# Reading a nanobody interface with a bacterial cupin

The target is a bacterial cupin type-2 domain-containing protein: MSILSIESSFIQIRDYIEYPSLGILSKVLLKDCNCQYTLFCLAEGTKISEHTANRNAIINVLEGEGLLILEEKKITLIQGIFAVIPSNAPHSLHAHTNLSFLLTLSANS

The starting binder is a nanobody (VHH): EVQLVESGGGLVQPGGSLRLSCAASGFPFFGFAMSWVRQAPGKGLEWIGEISFLGGTKYNPSLKSLVTISRDNSKNTLYLQMNSLRAEDTATYYCTAKQSSKYRGRKPLVYWGQGTTVTVSS

Predicted starting complex, target first:
């Protein structure tokens, strides 16, 4: 169940940020047939192993620090980073501090 | 209580198709990479493929043209579509779940289902 429905509305995303003691807490903010917007909150020290997505993914970092390895490129994650991960692109992620970001999955064109 | 329950197995004719399901409960399904593994009678385990928590797939190269793995996170269900089945595809098919995240000094959680049997016979 998503926090929002498709209608005129808004939230303050930062009000939904909360960090688990270990691992990942995720909250689906909005989902429709084309896109899903999910808030991810990673506890410090969490690693997500190398994988791919079947849709294009965008990471918008909200707070904290981490490292994204995207197709062998190292991208330092800090507030304000907007990272584009094409579908089928191998990537992995490491939270150096408590790290939160918005993940947008969109249908391939 | 963690459960992975496979279903959809049975007897199928050569050349036929079959869709297996794996219903998951008792854990946060979205955060796990899901896999299918099979074991033919008298043989070892053979990895079929996996699907990441974000839907990216990898397949055993020898099976890639014959199988498709998908997942429905709203139903906590993993699927295996098999086409052009042959006698050598007779096996018990297992669903597995592996936690996508790792924590320092800790191994990812791994779960296995009980399996469902597929028999391909004339």
């Amino acid at each position: 169940m998503s926090i929002l429905s498709i209608e005129s509305s808004f939230i303050q995303i930062r009000d939904y940020i909360e960090y688990p003691s270990l691992g990942i807490l995720s909250k689906v903010l909005l989902k429709d047939c084309n896109c899903q917007y999910t808030l991810f909150c990673l506890a410090e020290g969490t690693k997500i192993s190398e994988h791919t997505a079947n849709r294009n993914a965008i990471i918008n970092v909200l707070e904290g620090e981490g490292l994204l390895i995207l197709e062998e490129k190292k991208i330092t994650l800090i507030q304000g980073i907007f990272a584009v991960i094409p579908s089928n692109a191998p990537h992995s992620l490491h939270a150096h501090t408590n790290l939160s970001f918005l993940l947008t999955l969109s249908a391939n064109s | 209580e963690v459960q992975l329950v496979e279903s959809g197995g049975g007897l199928v004719q050569p050349g036929g198709s079959l869709r297996l399901s794996c219903a998951a409960s008792g854990f946060p399904f979205f955060g796990f990479a899901m896999s299918w593994v099979r074991q033919a009678p008298g043989k070892g385990l053979e990895w079929i493929g996996e699907i990441s928590f974000l839907g990216g797939t990898k397949y055993n190269p020898s099976l890639k043209s014959l199988v498709t793995i998908s997942r429905d996170n709203s139903k906590n269900t993993l699927y295996l579509q098999m086409n052009s089945l042959r006698a050598e595809d007779t096996a018990t098919y297992y669903c597995t779940a592996k936690q996508s995240s790792k924590y320092r000094g800790r191994k990812p959680l791994v779960y296995w289902g009980q399996g469902t049997t597929v028999t391909v016979s004339s």

Numbering is sequential along each chain and follows no antibody scheme. The site includes target residues Leu22 to Ser26, Phe40, Glu44 to Asn54, and Leu103. The binder's CDR1 loop touches target Phe40, CDR2 sits around target His51, and CDR3 forms backbone hydrogen bonds with target Lys47 and Ser49.

All structures and outcomes here come from computation, with no affinity measured. Each mutant is compared with the parent sequence, meaning the best binder so far.

## p.Gly56Lys and p.Thr57Ser

In CDR2, Gly56 forms a backbone hydrogen bond with target Thr52, which binder Thr57 only grazes. In terms of binding, is this double mutant an improvement or a regression?

Prediction: A large regression, so the parent sequence stays. The mutant cannot be placed reliably on the target. Lysine may not fit where glycine does, though the two edits are not separated here.

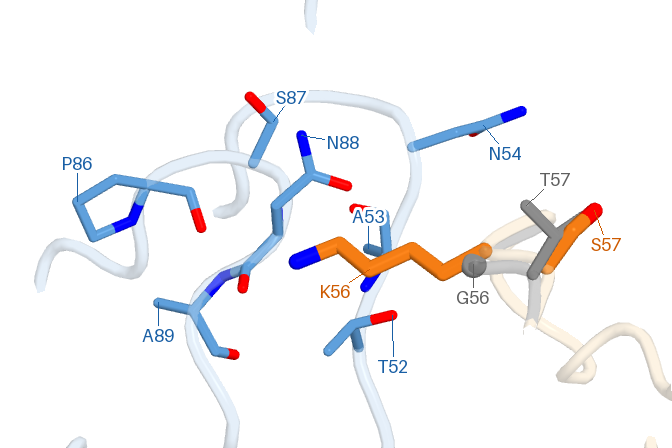
Edits p.Gly56Lys and p.Thr57Ser are laid onto the parent's pose near target Thr52, Ala53 and Asn54, with old side chains gray, new ones orange and target residues blue. Each close-up shows one of several predicted models, with close polar atoms joined by dashes; some don't hold up in repeat predictions, and the text doesn't count them.

## p.Lys102Glu

Lys102 in CDR3 pairs its backbone with that of target Lys47. Does reversing its charge affect binding?

Prediction: It seems to: binding improves, and the edit is kept. Glu102 retains the backbone bond and now rests against target Lys47, while binder Ser100 gains a hydrogen bond to target Ser49. An acid probably suits the neighbouring lysine better than another positive charge does.

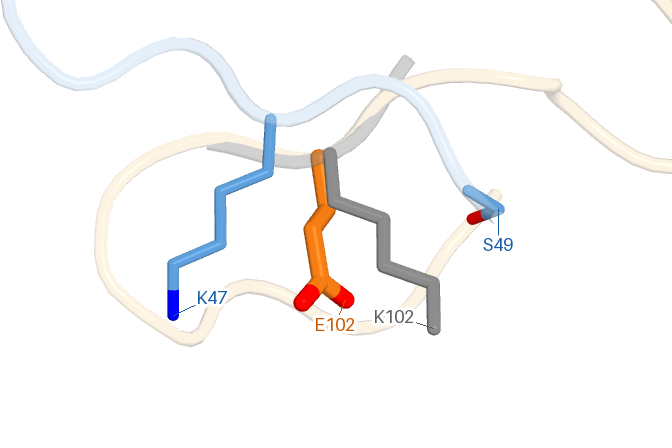
Edit p.Lys102Glu is shown beside target Lys47 and Ser49.

## p.Ser101Tyr

Ser101 in CDR3 now only brushes target Ile24, Thr46, Lys47 and Ile48. What's the verdict on tyrosine here?

Prediction: Favourable: binding improves, and Tyr101 joins the parent sequence. It lies against target Gly23, Ile24, Thr46 and Ile48, plausibly filling space that serine leaves empty. Binder Tyr103 and Arg104 also gain hydrogen bonds to the backbones of target Ser21 and Gly45, respectively.

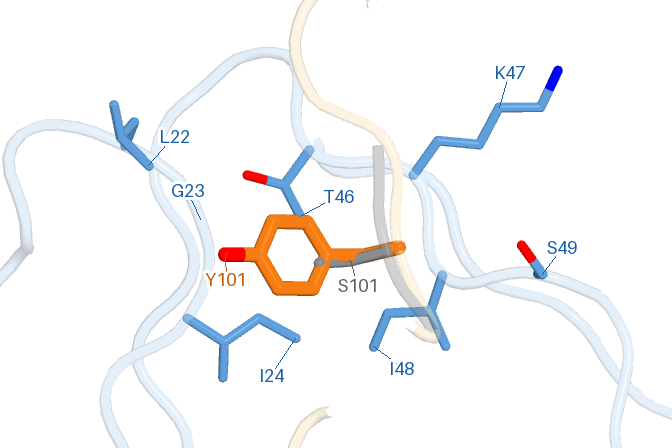
Edit p.Ser101Tyr is shown among target Gly23, Ile24, Thr46 and Ile48.

## p.Ser52Tyr

Binder Ser52, in CDR2, touches target His51 and hydrogen-bonds to the backbone of target Thr52. If it became tyrosine, would binding suffer?

Prediction: No, it would hold about steady, and the parent sequence keeps serine. Tyr52 still touches target His51 but loses the hydrogen bond. Either that bond matters little or the ring makes up for it.

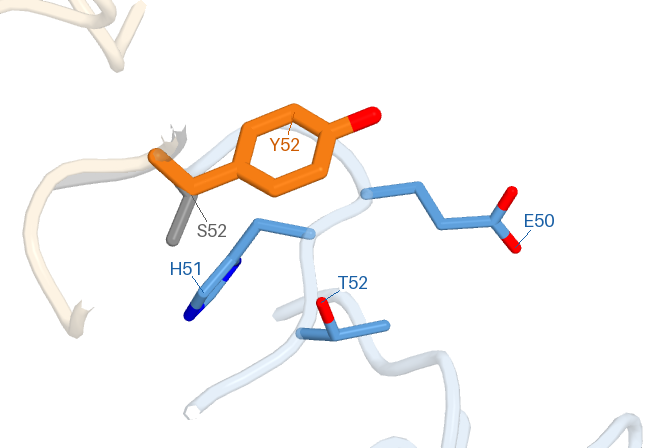
Edit p.Ser52Tyr is shown beside target Glu50, His51 and Thr52.

## p.Glu102Asp

Binder Glu102 meets target Lys47 through both packing and a backbone bond. With the shorter aspartate, is binding increased, decreased or unchanged?

Prediction: Decreased, so glutamate stays. The backbone bond survives, but the packing goes. Since both residues are acidic, reach appears to matter and charge alone seems insufficient.

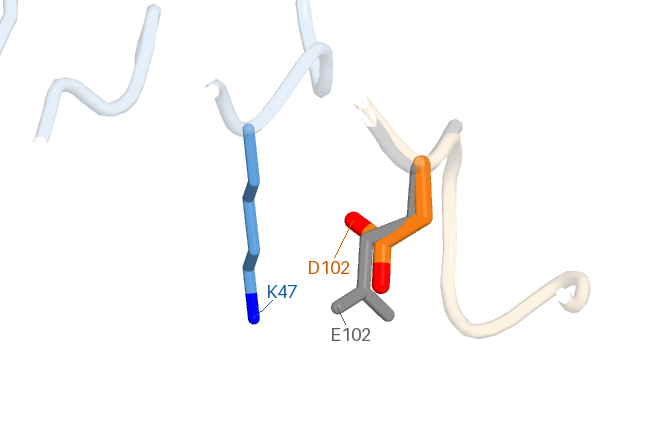
Edit p.Glu102Asp is shown next to target Lys47.

## p.Ser100Arg and p.Tyr101Phe

In CDR3, Ser100 bonds through its backbone to target Ser49, and Tyr101 covers target Gly23, Ile24, Thr46 and Ile48. Is this mutant an improvement or a regression over the parent sequence?

Prediction: A large regression, and neither edit is kept. Arg100 preserves the backbone bonding, but Phe101 loses target Ile48. The binder also loses its packing on target Lys47 and its bonds to target Ser21 and Gly45. Arginine's bulk, the missing hydroxyl or both may shift the loop.

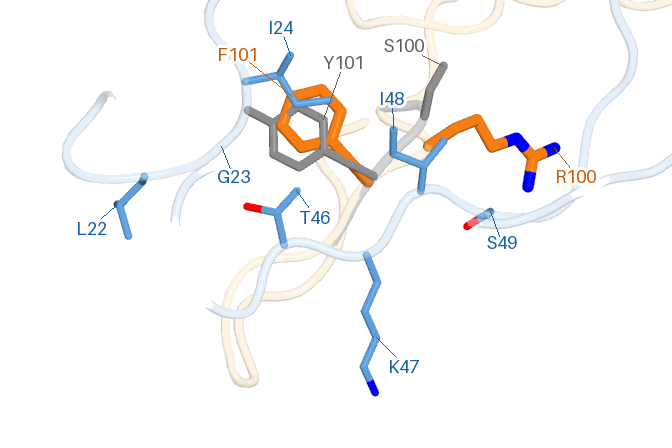
Edits p.Ser100Arg and p.Tyr101Phe are shown near target Ile24, Ile48 and Ser49.

## p.Ser100Gly

Binder Ser100 holds target Ser49 through backbone atoms. Does removing its side chain affect binding?

Prediction: It seems to: binding weakens, and serine stays. Gly100 makes the same bonds, so the contacts do not explain the loss. Glycine may leave the loop too flexible.

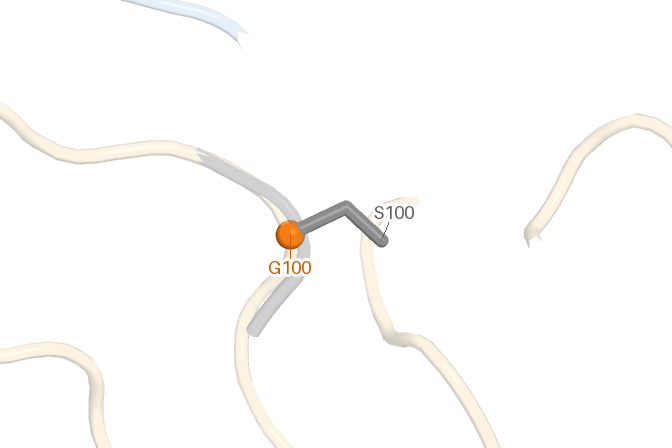
Edit p.Ser100Gly is shown with no target residue near enough to draw.

## p.Gly55Gln and p.Tyr101Ile

The backbone of Gly55 in CDR2 bonds to target Asn54, while binder Tyr101 spans target Gly23, Ile24, Thr46 and Ile48. What's the verdict on changing both?

Prediction: Unfavourable, with weaker binding, so both edits are dropped. Gln55 trades the bond for packing, and Ile101 reaches only target Ile24. Binder Glu102 gains a bond to target Ser49 but stops packing against target Lys47, and the bonds to target Ser21 and Gly45 disappear. Losing the ring is a plausible cause, though Gln55 may contribute.

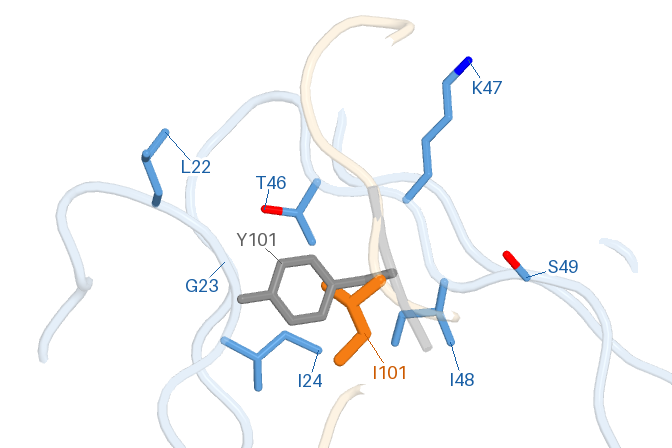
Edit p.Tyr101Ile is shown among target Gly23, Ile24, Thr46 and Ile48.

## p.Tyr103Thr

Tyr103 in CDR3 leans on target Leu22 and Gly45 and bonds to the backbone of target Ser21. If it shrank to threonine, would binding suffer?

Prediction: No, binding would improve, and the edit is carried forward. Thr103 touches target Leu22 and Thr46, hydrogen-bonding to the latter and to the backbone of target Gly23. Binder Arg104 now bonds to target Ser21 and binder Arg106 meets target Leu22, although the packing on target Lys47 is lost. The smaller residue may let the loop settle more snugly.

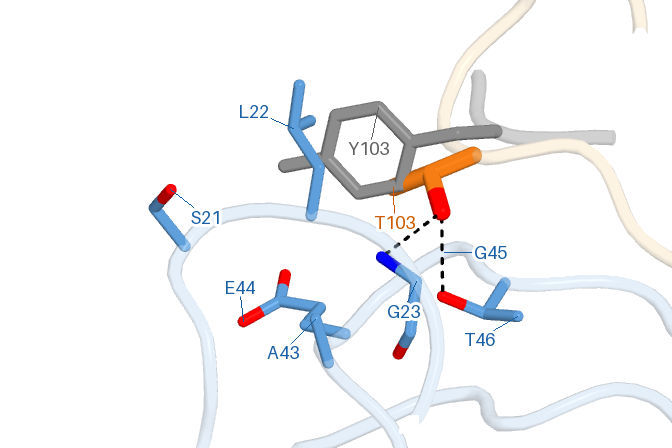
Edit p.Tyr103Thr is shown near target Ser21, Leu22, Gly23 and Thr46.

## p.Gly56Val

Binder Gly56 shares a backbone hydrogen bond with target Thr52. With a branched valine there, is binding increased, decreased or unchanged?

Prediction: Greatly decreased, so glycine stays. No dependable binding arrangement emerges. This single edit suggests that the position needs glycine's small size or its unusual backbone angles.

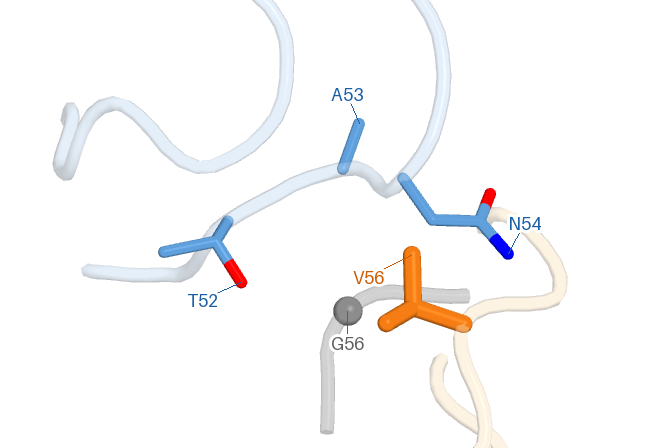
Edit p.Gly56Val is shown beside target Thr52, Ala53 and Asn54.

## p.Gly31Leu and p.Arg104Pro

Gly31 in CDR1 has no lasting contact with the target. Arg104 in CDR3 bonds to the backbones of target Ser21, Glu44 and Gly45, and also rests on the last. Is this mutant an improvement or a regression?

Prediction: An improvement, and both edits are kept. Leu31 reaches target Ile24. Pro104 stays against target Gly45 without arginine's hydrogen bonds, and binder Thr103 lets go of target Gly23 and Thr46. New hydrophobic contact, a stiffer loop or both may outweigh these losses.

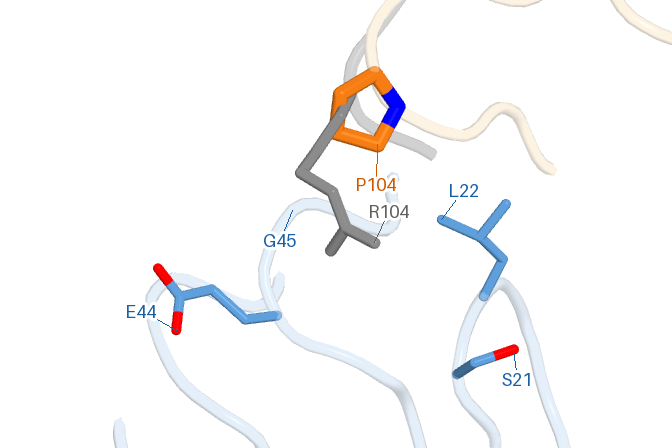
Edit p.Arg104Pro is shown near target Ser21, Leu22, Glu44 and Gly45.

## p.Tyr101Val

Binder Tyr101 still bridges target Gly23, Ile24, Thr46 and Ile48. Does a change to valine affect binding?

Prediction: It seems to: binding weakens sharply, and the edit is discarded. Val101 touches only target Ile24, and a new bond from binder Glu102 to target Ser49 does not compensate. Valine is hydrophobic but probably too short to span this patch.

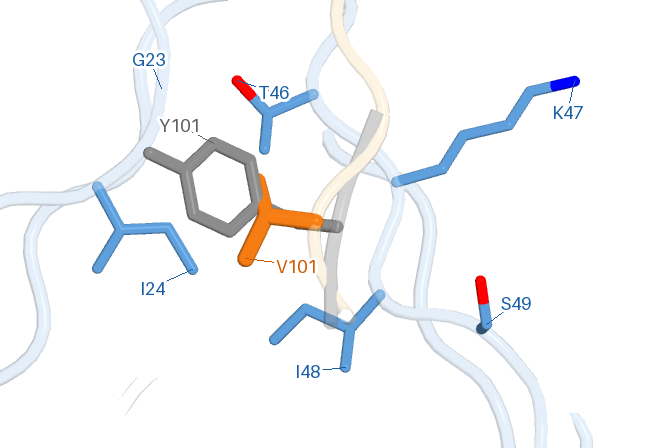
Edit p.Tyr101Val is shown among target Gly23, Ile24, Thr46 and Ile48.

## p.Tyr101Arg

Here a long, charged side chain replaces the same binder ring over target Ile24 and Ile48. What's the verdict?

Prediction: Very unfavourable, with much weaker binding, so tyrosine stays. The mutant's placement is too uncertain to read contacts from. Presumably length cannot substitute for a flat ring on this largely nonpolar surface.

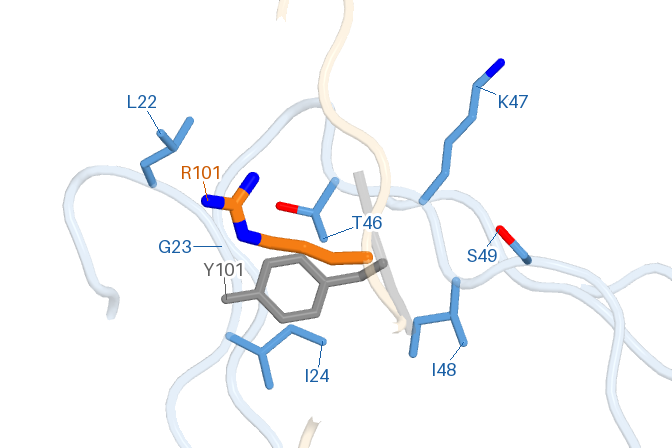
Edit p.Tyr101Arg is shown near target Ile24, Thr46, Lys47 and Ile48.

## p.Ser52Gly and p.Glu102Tyr

Binder Ser52 contacts target His51 and Thr52, while binder Glu102 pairs with the backbone of target Lys47. If both edits were made, would binding suffer?

Prediction: Yes, it would, and neither is kept. Gly52 makes no stable contact, while Tyr102 retains the backbone bond. The cost could come from losing touch with target His51, from removing the charge near target Lys47, or from both.

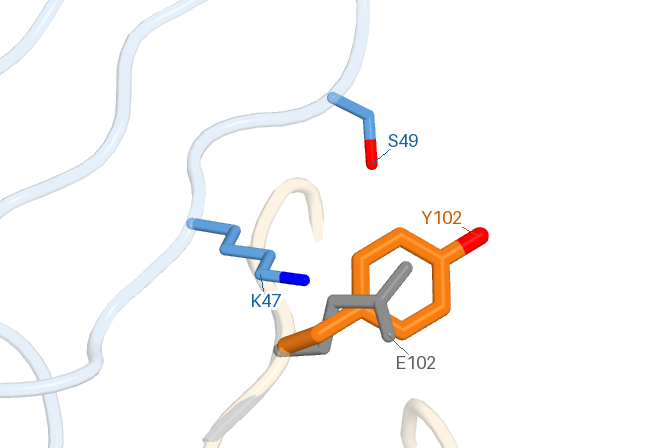
Edit p.Glu102Tyr is shown beside target Lys47 and Ser49.

## p.Leu31Phe and p.Gly56Glu

Binder Leu31 rests on target Ile24, and binder Gly56 bonds to target Thr52. With both enlarged, is binding increased, decreased or unchanged?

Prediction: Greatly decreased, leaving the parent sequence as it is. The binder finds no convincing position, as with the other Gly56 replacements. That points toward Glu56, while the effect of Phe31 alone remains unknown.

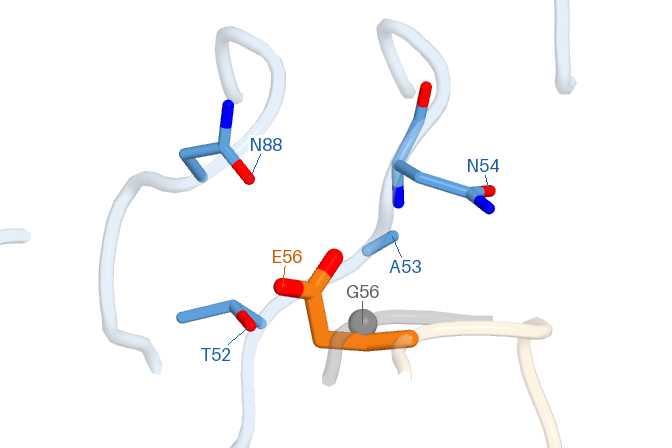
Edit p.Gly56Glu is shown near target Thr52, Ala53, Asn54 and Asn88.

## p.Leu54Phe

Leu54 in CDR2 nestles among target His51, Ala53 and Leu103 and pairs with the backbone of target Asn54. Is the phenylalanine mutant an improvement or a regression?

Prediction: A large regression, so leucine stays. Phe54 keeps the backbone bond and adds target Phe40 and Leu105, but loses target His51. Binder Phe53 also loses target Phe40, suggesting that the new ring crowds its neighbour out.

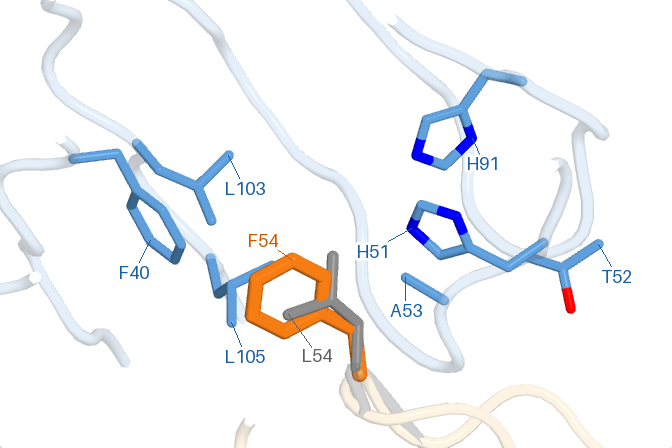
Edit p.Leu54Phe is shown among target Phe40, His51, Leu103 and Leu105.

## What this target wants

The best design combines p.Gly31Leu, p.Ser101Tyr, p.Lys102Glu, p.Tyr103Thr and p.Arg104Pro, and is predicted to bind far better than the start.

Its sequence is: EVQLVESGGGLVQPGGSLRLSCAASGFPFFLFAMSWVRQAPGKGLEWIGEISFLGGTKYNPSLKSLVTISRDNSKNTLYLQMNSLRAEDTATYYCTAKQSYETPGRKPLVYWGQGTTVTVSS

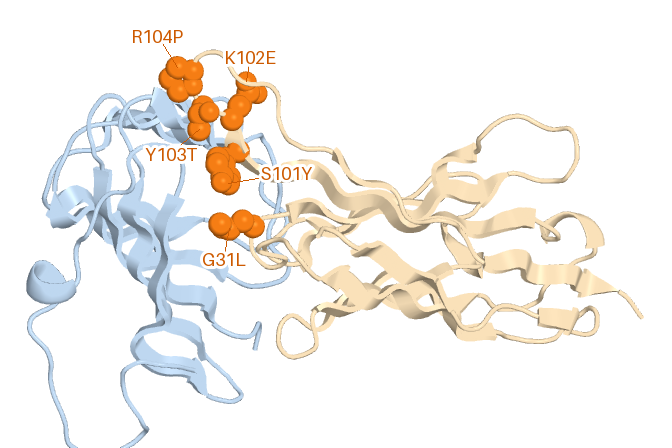
The final complex is shown with the target pale blue, the binder pale orange and side chains that differ from the start as orange spheres.

In CDR3, the predictions favour backbone pairing with target Lys47 and Ser49, supported by serine at 100, tyrosine at 101 spanning target Ile24 and Ile48, and the longer acid, glutamate, at 102. They prefer compact threonine to tyrosine at 103, beside target Leu22. Binder Leu31 and Pro104 are favoured as a pair.

In CDR2, they favour glycine at 56 and leucine at 54, leaving binder Phe53 to share target Phe40 with Phe30 of CDR1. Binder position 52 accepts serine or tyrosine, both of which touch target His51.

The predictions argue against giving the binder a side chain at 56, a phenyl ring at 54, glycine at 100, a short branched or positively charged residue at 101, or lysine or aspartate at 102.